The target was a MoaD/ThiS family protein from a Bacillota bacterium, or possibly one domain of it. The site spanned several strands and their neighboring loops, and the binder was an antibody Fv. All structures and binding effects described here were computed, and none was measured.

Target sequence: MARIVLHLTLRKHAEEKEIELSLQEPMPLLGFLASRQIPADQVGLVVRNGRWEDKNTCLIHNDDRIELFPFLQGG

Starting Fv: VH: QVQLQQSGAELVKPGASVKLSCKASGYNIMYGFMQWVKQRPGQGLEWIGEILAIVDRVNYNQKFKGKATLTVDTSSSTAYMQLSSLTSEDSAVYYCANQYKSIYYWGQGTTLTVSS VL: DVVMTQTPLSLPVSLGDQASISCRSSQSVVDSNGNNRLHWYLQKPGQSPKLLIYKASNRASGVPDRFSGSGSGTDFTLKISRVEAEDLGVYFCSQDLTLPITFGGGTKLEIK

Modelled complex:
Amino acid sequence: MARIVLHLTLRKHAEEKEIELSLQEPMPLLGFLASRQIPADQVGLVVRNGRWEDKNTCLIHNDDRIELFPFLQGG
Amino acid sequence: QVQLQQSGAELVKPGASVKLSCKASGYNIMYGFMQWVKQRPGQGLEWIGEILAIVDRVNYNQKFKGKATLTVDTSSSTAYMQLSSLTSEDSAVYYCANQYKSIYYWGQGTTLTVSS
Amino acid sequence: DVVMTQTPLSLPVSLGDQASISCRSSQSVVDSNGNNRLHWYLQKPGQSPKLLIYKASNRASGVPDRFSGSGSGTDFTLKISRVEAEDLGVYFCSQDLTLPITFGGGTKLEIK
Repeated sequence: MARIVLHLTLRKHAEEKEIELSLQEPMPLLGFLASRQIPADQVGLVVRNGRWEDKNTCLIHNDDRIELFPFLQGG
Repeated sequence: QVQLQQSGAELVKPGASVKLSCKASGYNIMYGFMQWVKQRPGQGLEWIGEILAIVDRVNYNQKFKGKATLTVDTSSSTAYMQLSSLTSEDSAVYYCANQYKSIYYWGQGTTLTVSS
Repeated sequence: DVVMTQTPLSLPVSLGDQASISCRSSQSVVDSNGNNRLHWYLQKPGQSPKLLIYKASNRASGVPDRFSGSGSGTDFTLKISRVEAEDLGVYFCSQDLTLPITFGGGTKLEIK
């Protein structure tokens, strides 16, 4: 199962704490965001399996843990 | 124009602690992993650990657990590394480095000398 | 820990020569997206390391096109097509796929 974790203000886009996906083939992160109506420009940081990942080229594999962080408004 | 500006050289006695700083500019320090790296004279580079400030998550190299403590003050855009119980083995140049948009940017280094 | 082995340890060259530096990892540094999480740095005398090549083959901003990176999996090469005096220093490879992040032992590029 792939696990997609929405952090901070991005949590408004899902009811569950972690979104679980059963994937038979890799899914583009941008495609996932579109399918959940999450604007890609609200995602400021992508962490895939504990490492920084480029939002625009990221593929979600079935055993991945993906953490999504928003752009933060200034303080 | 990402820049990392590190604190100045330190000369300290064995057994003391020291806190080194790394000030980030040109990006928001919360959107990347701040790395710390040790380089002893004539030796290679050793990764100490990293901090992801947006969730205050720290990953340490097991070798440096208990030696190094990593923190970030986001209001001053400054990362800190505290080194405790200093010995001559801790004499080195210490770098901060930040991964931002696939690029690693390095500070200028801070020389720590531990001498009796 | 992933061991990064560089060869040679010292590489004396004349200006204008091609230089080639090898980096071998003890296990694959390719992530499941197909990215080689292998990076090259140059540390010039008296300076901090500076990124040259990221993800095996991508030149960092401001890096001359005489630098190129190649390889995948466990075997990587940095090439300098025509060595210039400013290329003097120590070259390091590094992987960041698996923590701890690890570095090669360095290759000192020296002008004969």

Numbering is sequential along each chain. Binder residues carry a VH or VL prefix, and unprefixed residues belong to the target. The site included nonpolar side chains (L8, L45, V47, W52, F69, L72) and polar or charged ones (R48, R51, E53, H61, D64, E67). Each round mutated the best design so far, called the parent.

## Round 1: VL S32R

VL S32, in CDR-L1, hydrogen-bonded to R48 and lay against H61, to which its backbone also bonded. The binder with VL S32R was predicted to match the parent, which was retained. Arginine kept contact with H61 and formed a salt bridge with D64, but lost both hydrogen bonds. These gains and losses may have roughly canceled.

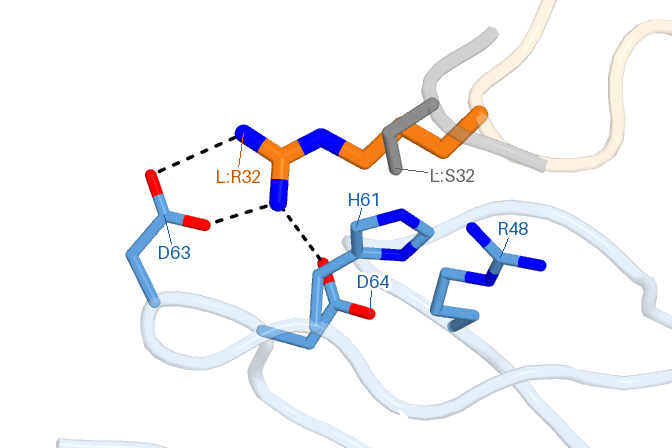
VL S32R is shown near R48, H61, D63 and D64, with the old side chain gray, the new one orange and target residues blue. Only one of the repeated predictions is pictured each time, with dashes for its possible hydrogen bonds; a bond that most other predictions lack is treated as absent in the text.

## Round 2: VH V55I

VH V55, in CDR-H2, rested against F69. Predicted binding improved with VH V55I, and this variant became the parent. Isoleucine contacted the same residue, and its extra carbon probably covered the aromatic ring more fully.

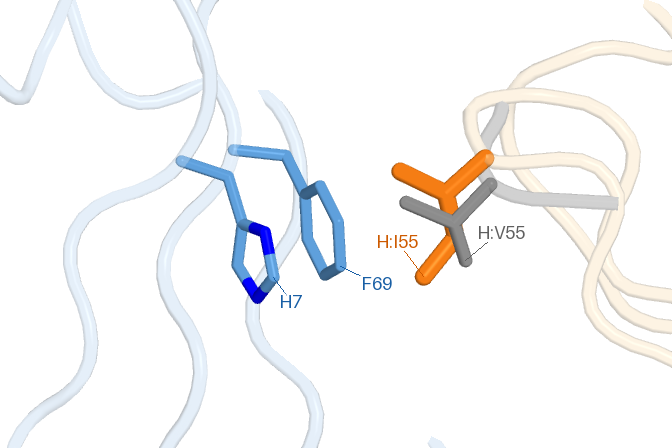
VH V55I is shown beside H7 and F69.

## Round 3: VH L52F

VH L52, also in CDR-H2, touched F69. The VH L52F variant was expected to bind more weakly than the parent and was dropped. Phenylalanine reached L45 and V47 as well as F69, but VH I54 lost L8 and VH S102 lost W52. In this background, accommodating the ring may have cost more than its new contacts returned.

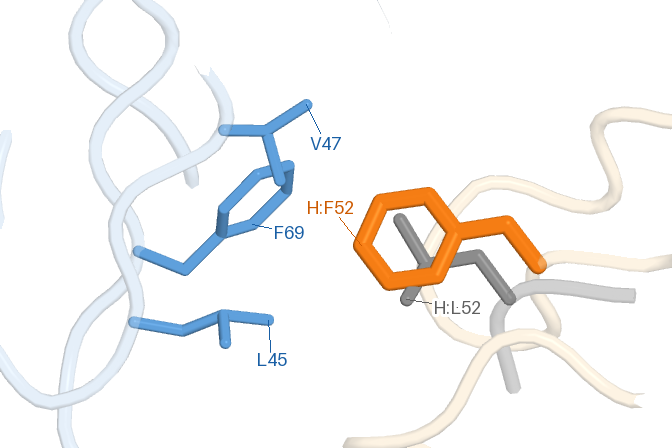
VH L52F is shown with L45, V47 and F69.

## Round 4: VH I54G + VH I55T + VL L97A

VH I54 sat against L8, F69 and L72, VH I55 against F69, and VL L97 grazed R51. The variant's modeled grip was far looser, so the parent stayed. VH G54 and VL A97 made no lasting contact, VH T55 only skimmed F69, and the binder shifted on the target. Stripping nonpolar bulk from CDR-H2 was a likely cause, although the mutations were not separated.

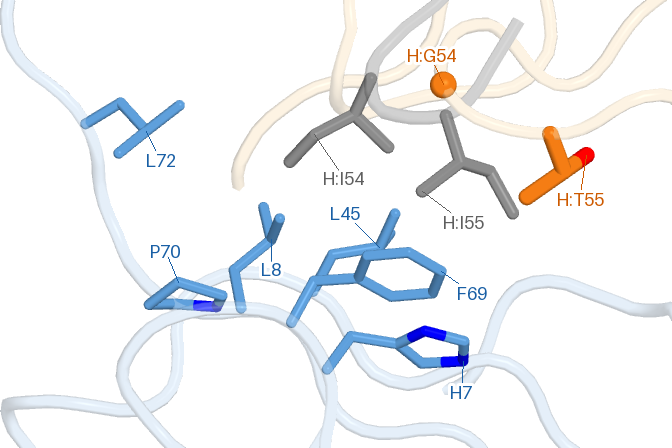
VH I54G and VH I55T are shown near L8, F69 and L72.

## Round 5: VH Y31N + VH F33L + VH E50I + VL S32R

VH Y31 contacted F71 and G75 and bonded to the L72 and G75 backbone. VH F33 touched V47, VH E50 paired with R51, and VL S32 bonded to R48, H61 and D64. With these mutations, the binder likely ranked below the parent, and they were discarded.

VH N31 kept the L72 bond, VH L33 met L45 and W52, and VH I50 traded the R51 salt bridge for contact with W52. VL R32 paired with D63 and D64 but approached the like-charged R48. Since VL S32R alone had been about neutral, the VH changes were the likelier source of the loss.

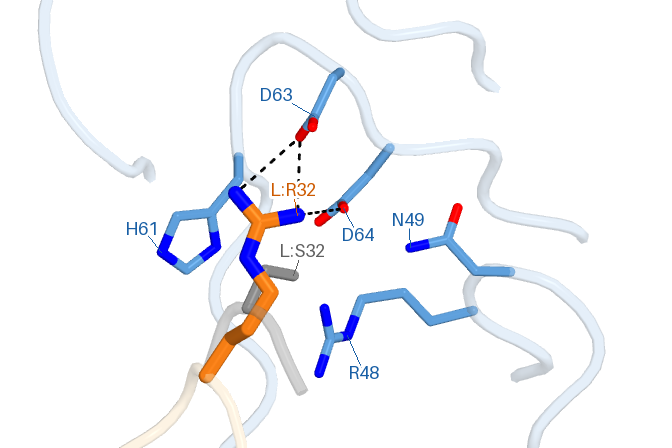
VL S32R is shown with R48, H61, D63 and D64.

## Round 6: VH I55V + VH K101E + VH S102R

VH I55 touched F69, while VH K101 and VH S102, in CDR-H3, lay against W52. The variant was predicted to underperform the parent by a wide margin and was rejected. VH V55 still met F69, and VH R102 kept W52 and paired with D54, but VH E101 nearly lost W52. Undoing the round 2 gain probably contributed, as may have placing a carboxylate beside the tryptophan.

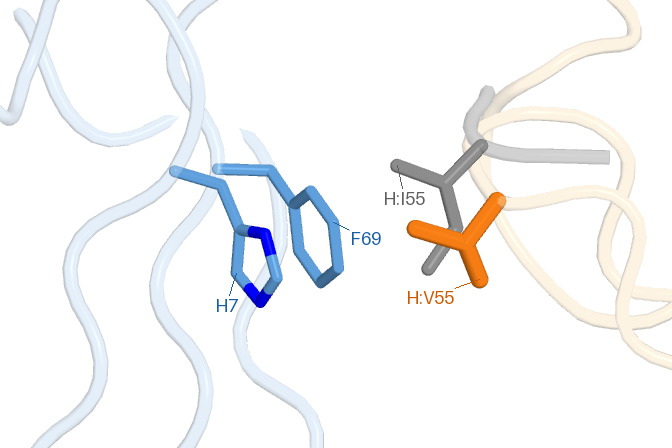
VH I55V is shown beside H7 and F69.

## Round 7: VH Q99I + VL N33A + VL D96Y + VL L99H

VL N33 lay against R48 and L59 and hydrogen-bonded to H61 and the L59 backbone. The other mutated residues brushed R51, and VH Q99 also brushed W52. Computed binding worsened sharply, leaving the parent in place. The variant could not be positioned reliably, so its contacts were unknown. Alanine cannot make the amide's hydrogen bonds, which offered one plausible explanation.

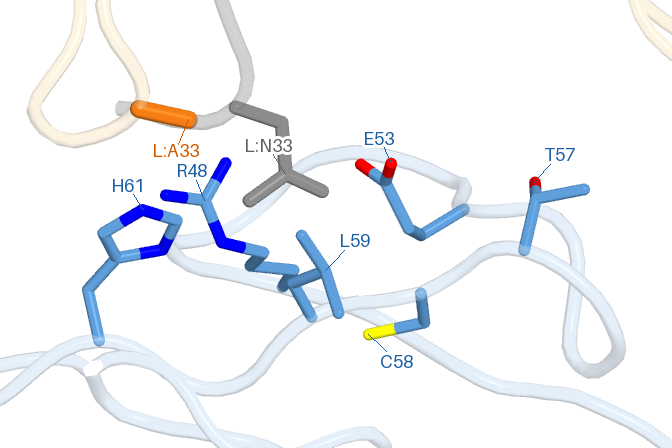
VL N33A is shown near R48, L59 and H61.

## Round 8: VH Y27M + VH L52F + VL D96E

VH Y27 had no stable target contact, VH L52 touched F69, and VL D96, in CDR-L3, scarcely reached R51. This variant was expected to bind more tightly and became the parent.

The longer VL E96 formed a salt bridge with R51. VH F52 again spanned L45, V47 and F69, while VH M27 stayed off the target. VH K101 gained contact with L45 and a bond to the G44 backbone. Because VH L52F alone had been unfavorable, its companions apparently offset its cost or helped it fit, perhaps through the new salt bridge.

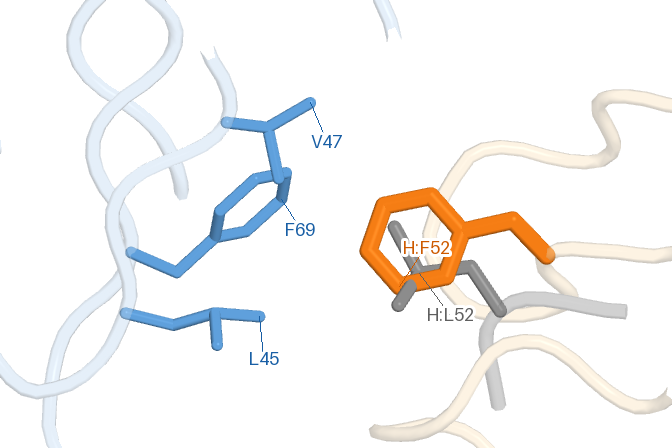
VH L52F is shown among L45, V47 and F69.

## Round 9: VH V58L + VH S102K + VH I103D + VL S32T

VH V58 and VH I103 made no persistent contact, VH S102 touched W52, and VL S32 bonded to R48 and H61. The variant's predicted grip was tighter, and all its mutations were carried forward. VH K102 still met W52, VL T32 preserved the serine's bonds, and the other positions remained off the target. The unchanged contacts did not explain the gain.

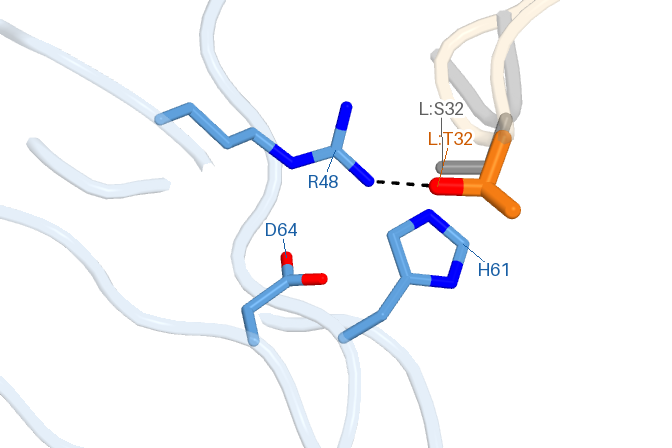
VL S32T is shown with R48, H61 and D64.

## Round 10: VL T32V

VL T32 hydrogen-bonded to R48 and lay against H61, bonding to it through the backbone. With VL T32V, the binder likely ranked below the parent, which was kept. Valine preserved the H61 interactions but lost the R48 bond, and VL N33 also lost contact with R48. As valine and threonine are similar in shape, this implicated the hydroxyl. Arginine had forfeited the R48 bond in round 1 too, but with a salt bridge that may have compensated.

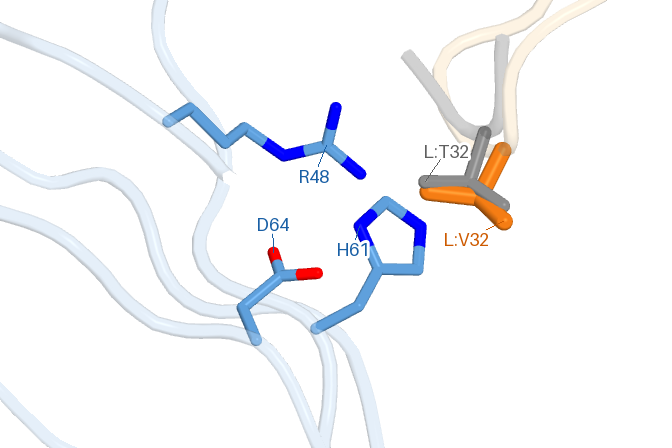
VL T32V is shown near R48, H61 and D64.

## Round 11: VH Q99K + VL D31N + VL N33H + VL K55F

VH Q99 grazed R51 and W52, VL D31 sat near the like-charged E53, and VL K55 grazed W52. VL N33 engaged R48, L59 and H61. The variant was predicted to fall far short of the parent and was set aside.

VL N31 bonded to E53 and VL F55 met W52, but VH K99 left the target and VL N35 lost its E53 bond. VL H33 kept L59 and reached T57 and C58 while giving up R48 and H61. Disruption of this CDR-L1 network may have outweighed the gains.

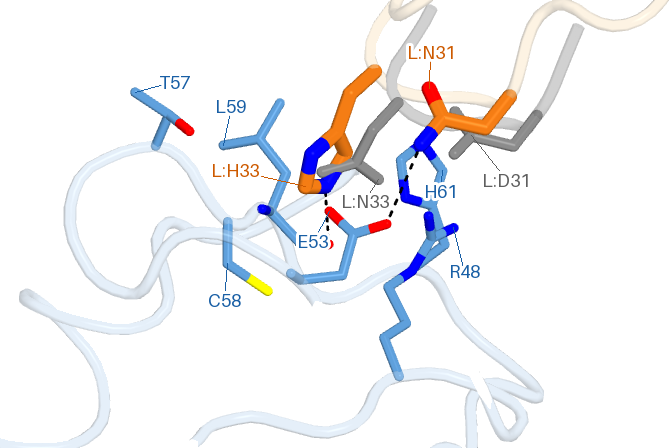
VL N33H and VL D31N are shown with R48, E53, L59 and H61.

## Round 12: VH Y31N + VH F33M + VL E96Y

VH Y31, in CDR-H1, now lay against L45, F69, P70 and L72 and bonded to the P70 backbone. VH F33 touched V47, and VL E96 paired with R51. Modeled binding worsened greatly, and the parent was retained. No reliable binding position emerged. Removing both CDR-H1 rings together with a salt bridge probably weakened several parts of the interface at once.

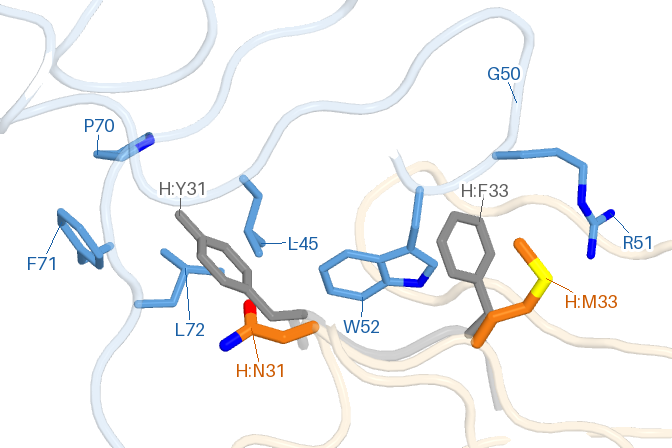
VH Y31N and VH F33M are shown near L45, R51, P70 and L72.

## Round 13: VH F33M + VH R57K + VL D31N

VH F33 touched V47, VH R57 paired with E67 while lying close to R65, and VL D31 neighbored E53. The variant was expected to bind far more weakly and was not kept. VL N31 again bonded to E53, but VH M33 only brushed G50 and R51, and VH K57 made no lasting contact. VH F52 lost L45, and VH I54 lost L8. Conserving hydrophobicity and charge was apparently insufficient without the original side-chain shapes.

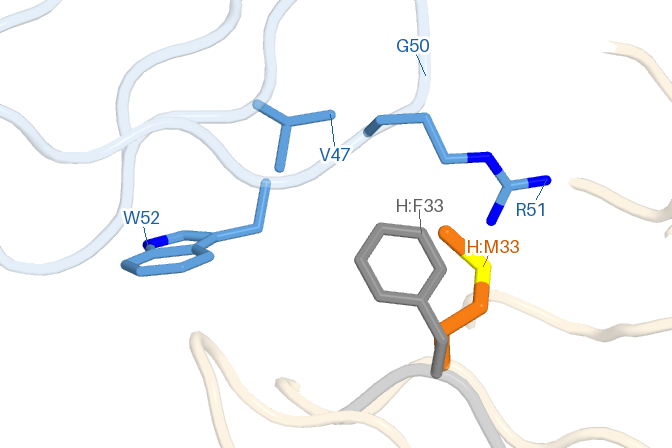
VH F33M is shown with V47, G50, R51 and W52.

## Round 14: VH K101P

VH K101 lay against L45 and W52 and bonded to the G44 backbone. The VH K101P variant's computed grip was looser, so the parent stood. Proline kept only W52. VH Y31 picked up a bond to G44 but lost F69, and VH I54 lost L8. Proline lacks lysine's reach and hydrogen-bond donors, and it may also have constrained CDR-H3.

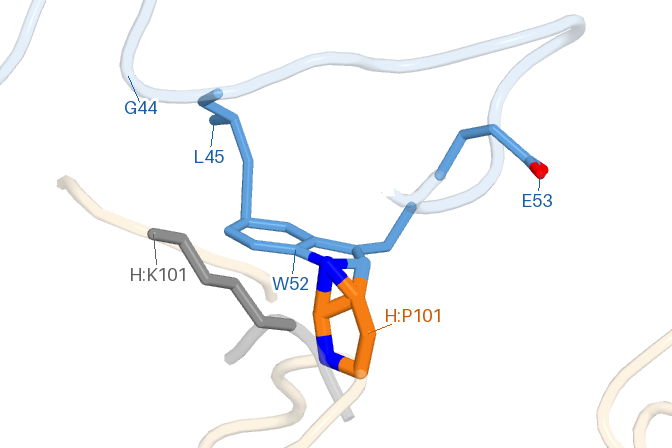
VH K101P is shown beside G44, L45 and W52.

## Round 15: VH Y31K + VH I54L + VL N33S + VL I101V

VH Y31 covered L45, F69, P70 and L72, and VH I54 met L8, F69 and L72. VL N33 engaged R48, L59 and H61, while VL I101 grazed R51. With these mutations, the binder likely ranked far below the parent, and they were dropped.

VH K31 retained only L72, VH L54 lost L8, and the shorter VL S33 made just fleeting contacts. VL V101 still grazed R51. Simultaneous losses on both chains probably accounted for the decline.

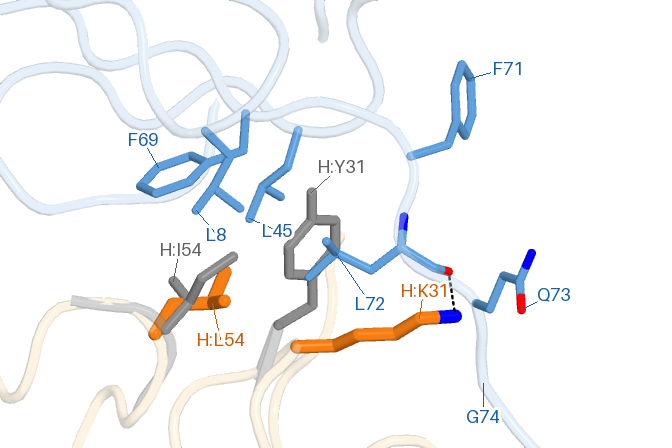
VH Y31K and VH I54L are shown with L8, L45, F69 and L72.

## Round 16: VH Y31M + VH R57W + VL R37K + VL E96D

VH Y31 covered the patch around F69 and P70. VH R57, VL R37 and VL E96 formed salt bridges with E67, E53 and R51, respectively, and VL R37 also bonded to the W52 backbone. The variant was predicted to underperform the parent severely and was discarded.

VH M31 kept only L45 and L72. VH W57 lay against V47, G50 and E67, but none of these salt bridges survived. VL K37 and VL D96 retained their charges yet hardly contacted the target, suggesting that reach and geometry mattered too.

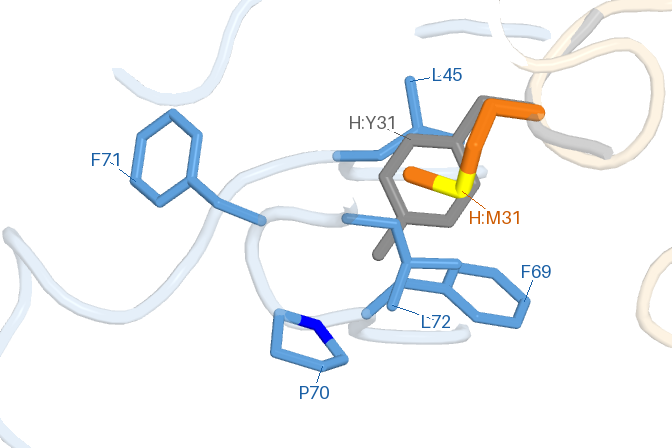
VH Y31M is shown near L45, F69, P70 and L72.

## Round 17: VH N28S

VH N28, in CDR-H1, made only glancing contact with L72 and Q73. Predicted binding held about level with VH N28S, and the parent was kept. Serine still brushed L72, consistent with a peripheral position that contributed little.

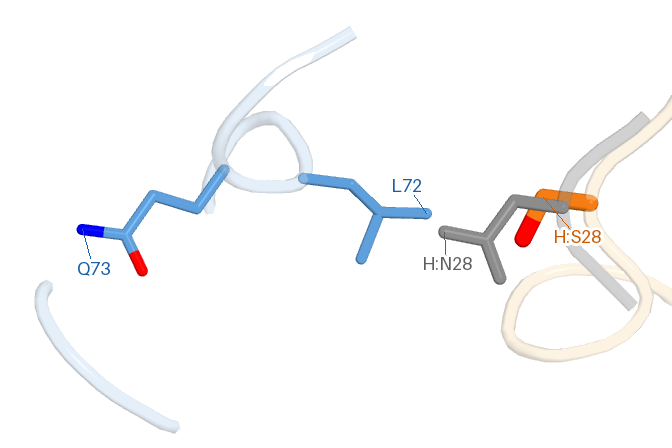
VH N28S is shown beside L72 and Q73.

## Final design

The best design was the round 9 variant, which was predicted to bind far better than the starting Fv through a confidently modeled interface. It carried VH Y27M + L52F + V55I + V58L + S102K + I103D and VL S32T + D96E.

Final Fv: VH: QVQLQQSGAELVKPGASVKLSCKASGMNIMYGFMQWVKQRPGQGLEWIGEIFAIIDRLNYNQKFKGKATLTVDTSSSTAYMQLSSLTSEDSAVYYCANQYKKDYYWGQGTTLTVSS VL: DVVMTQTPLSLPVSLGDQASISCRSSQSVVDTNGNNRLHWYLQKPGQSPKLLIYKASNRASGVPDRFSGSGSGTDFTLKISRVEAEDLGVYFCSQELTLPITFGGGTKLEIK

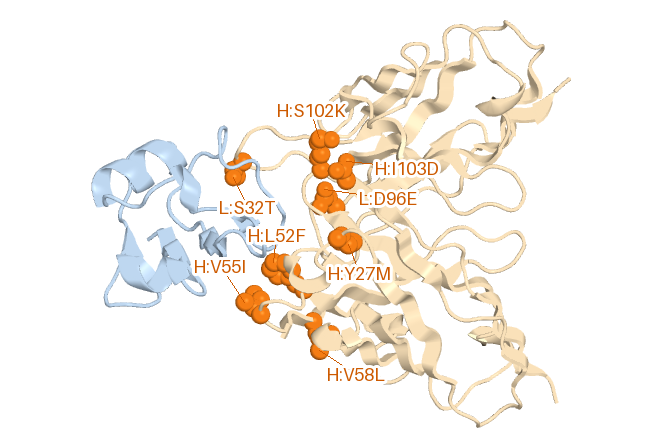
The final complex is shown with the target pale blue, the binder pale orange and the side chains that differ from the start as orange spheres.

## What the predictions favored

The predictions favored bulky, closely fitting side chains over the nonpolar patch formed by L8, L45, V47, F69 and L72. These were aromatics at VH 31 and VH 33 and isoleucines at VH 54 and VH 55. Phenylalanine at VH 52 was favored only in combination. Lysine at VH 101 linked G44, L45 and W52.

On the polar side, they favored a small hydroxyl-bearing residue at VL 32 and asparagine at VL 33, facing R48, L59 and H61. They also favored charged side chains long enough to reach their partners: glutamates at VH 50 and VL 96 for R51, and arginines at VL 37 for E53 and VH 57 for E67.

Single mutations directly supported the choices at VH 55, VH 101 and VL 32, while most other preferences were inferred from combined changes. The predictions argued against stripping nonpolar bulk, replacing the VL 32 hydroxyl with a methyl, putting proline at VH 101 or shortening salt-bridge partners. New contacts were a poor guide when they came at the expense of existing ones.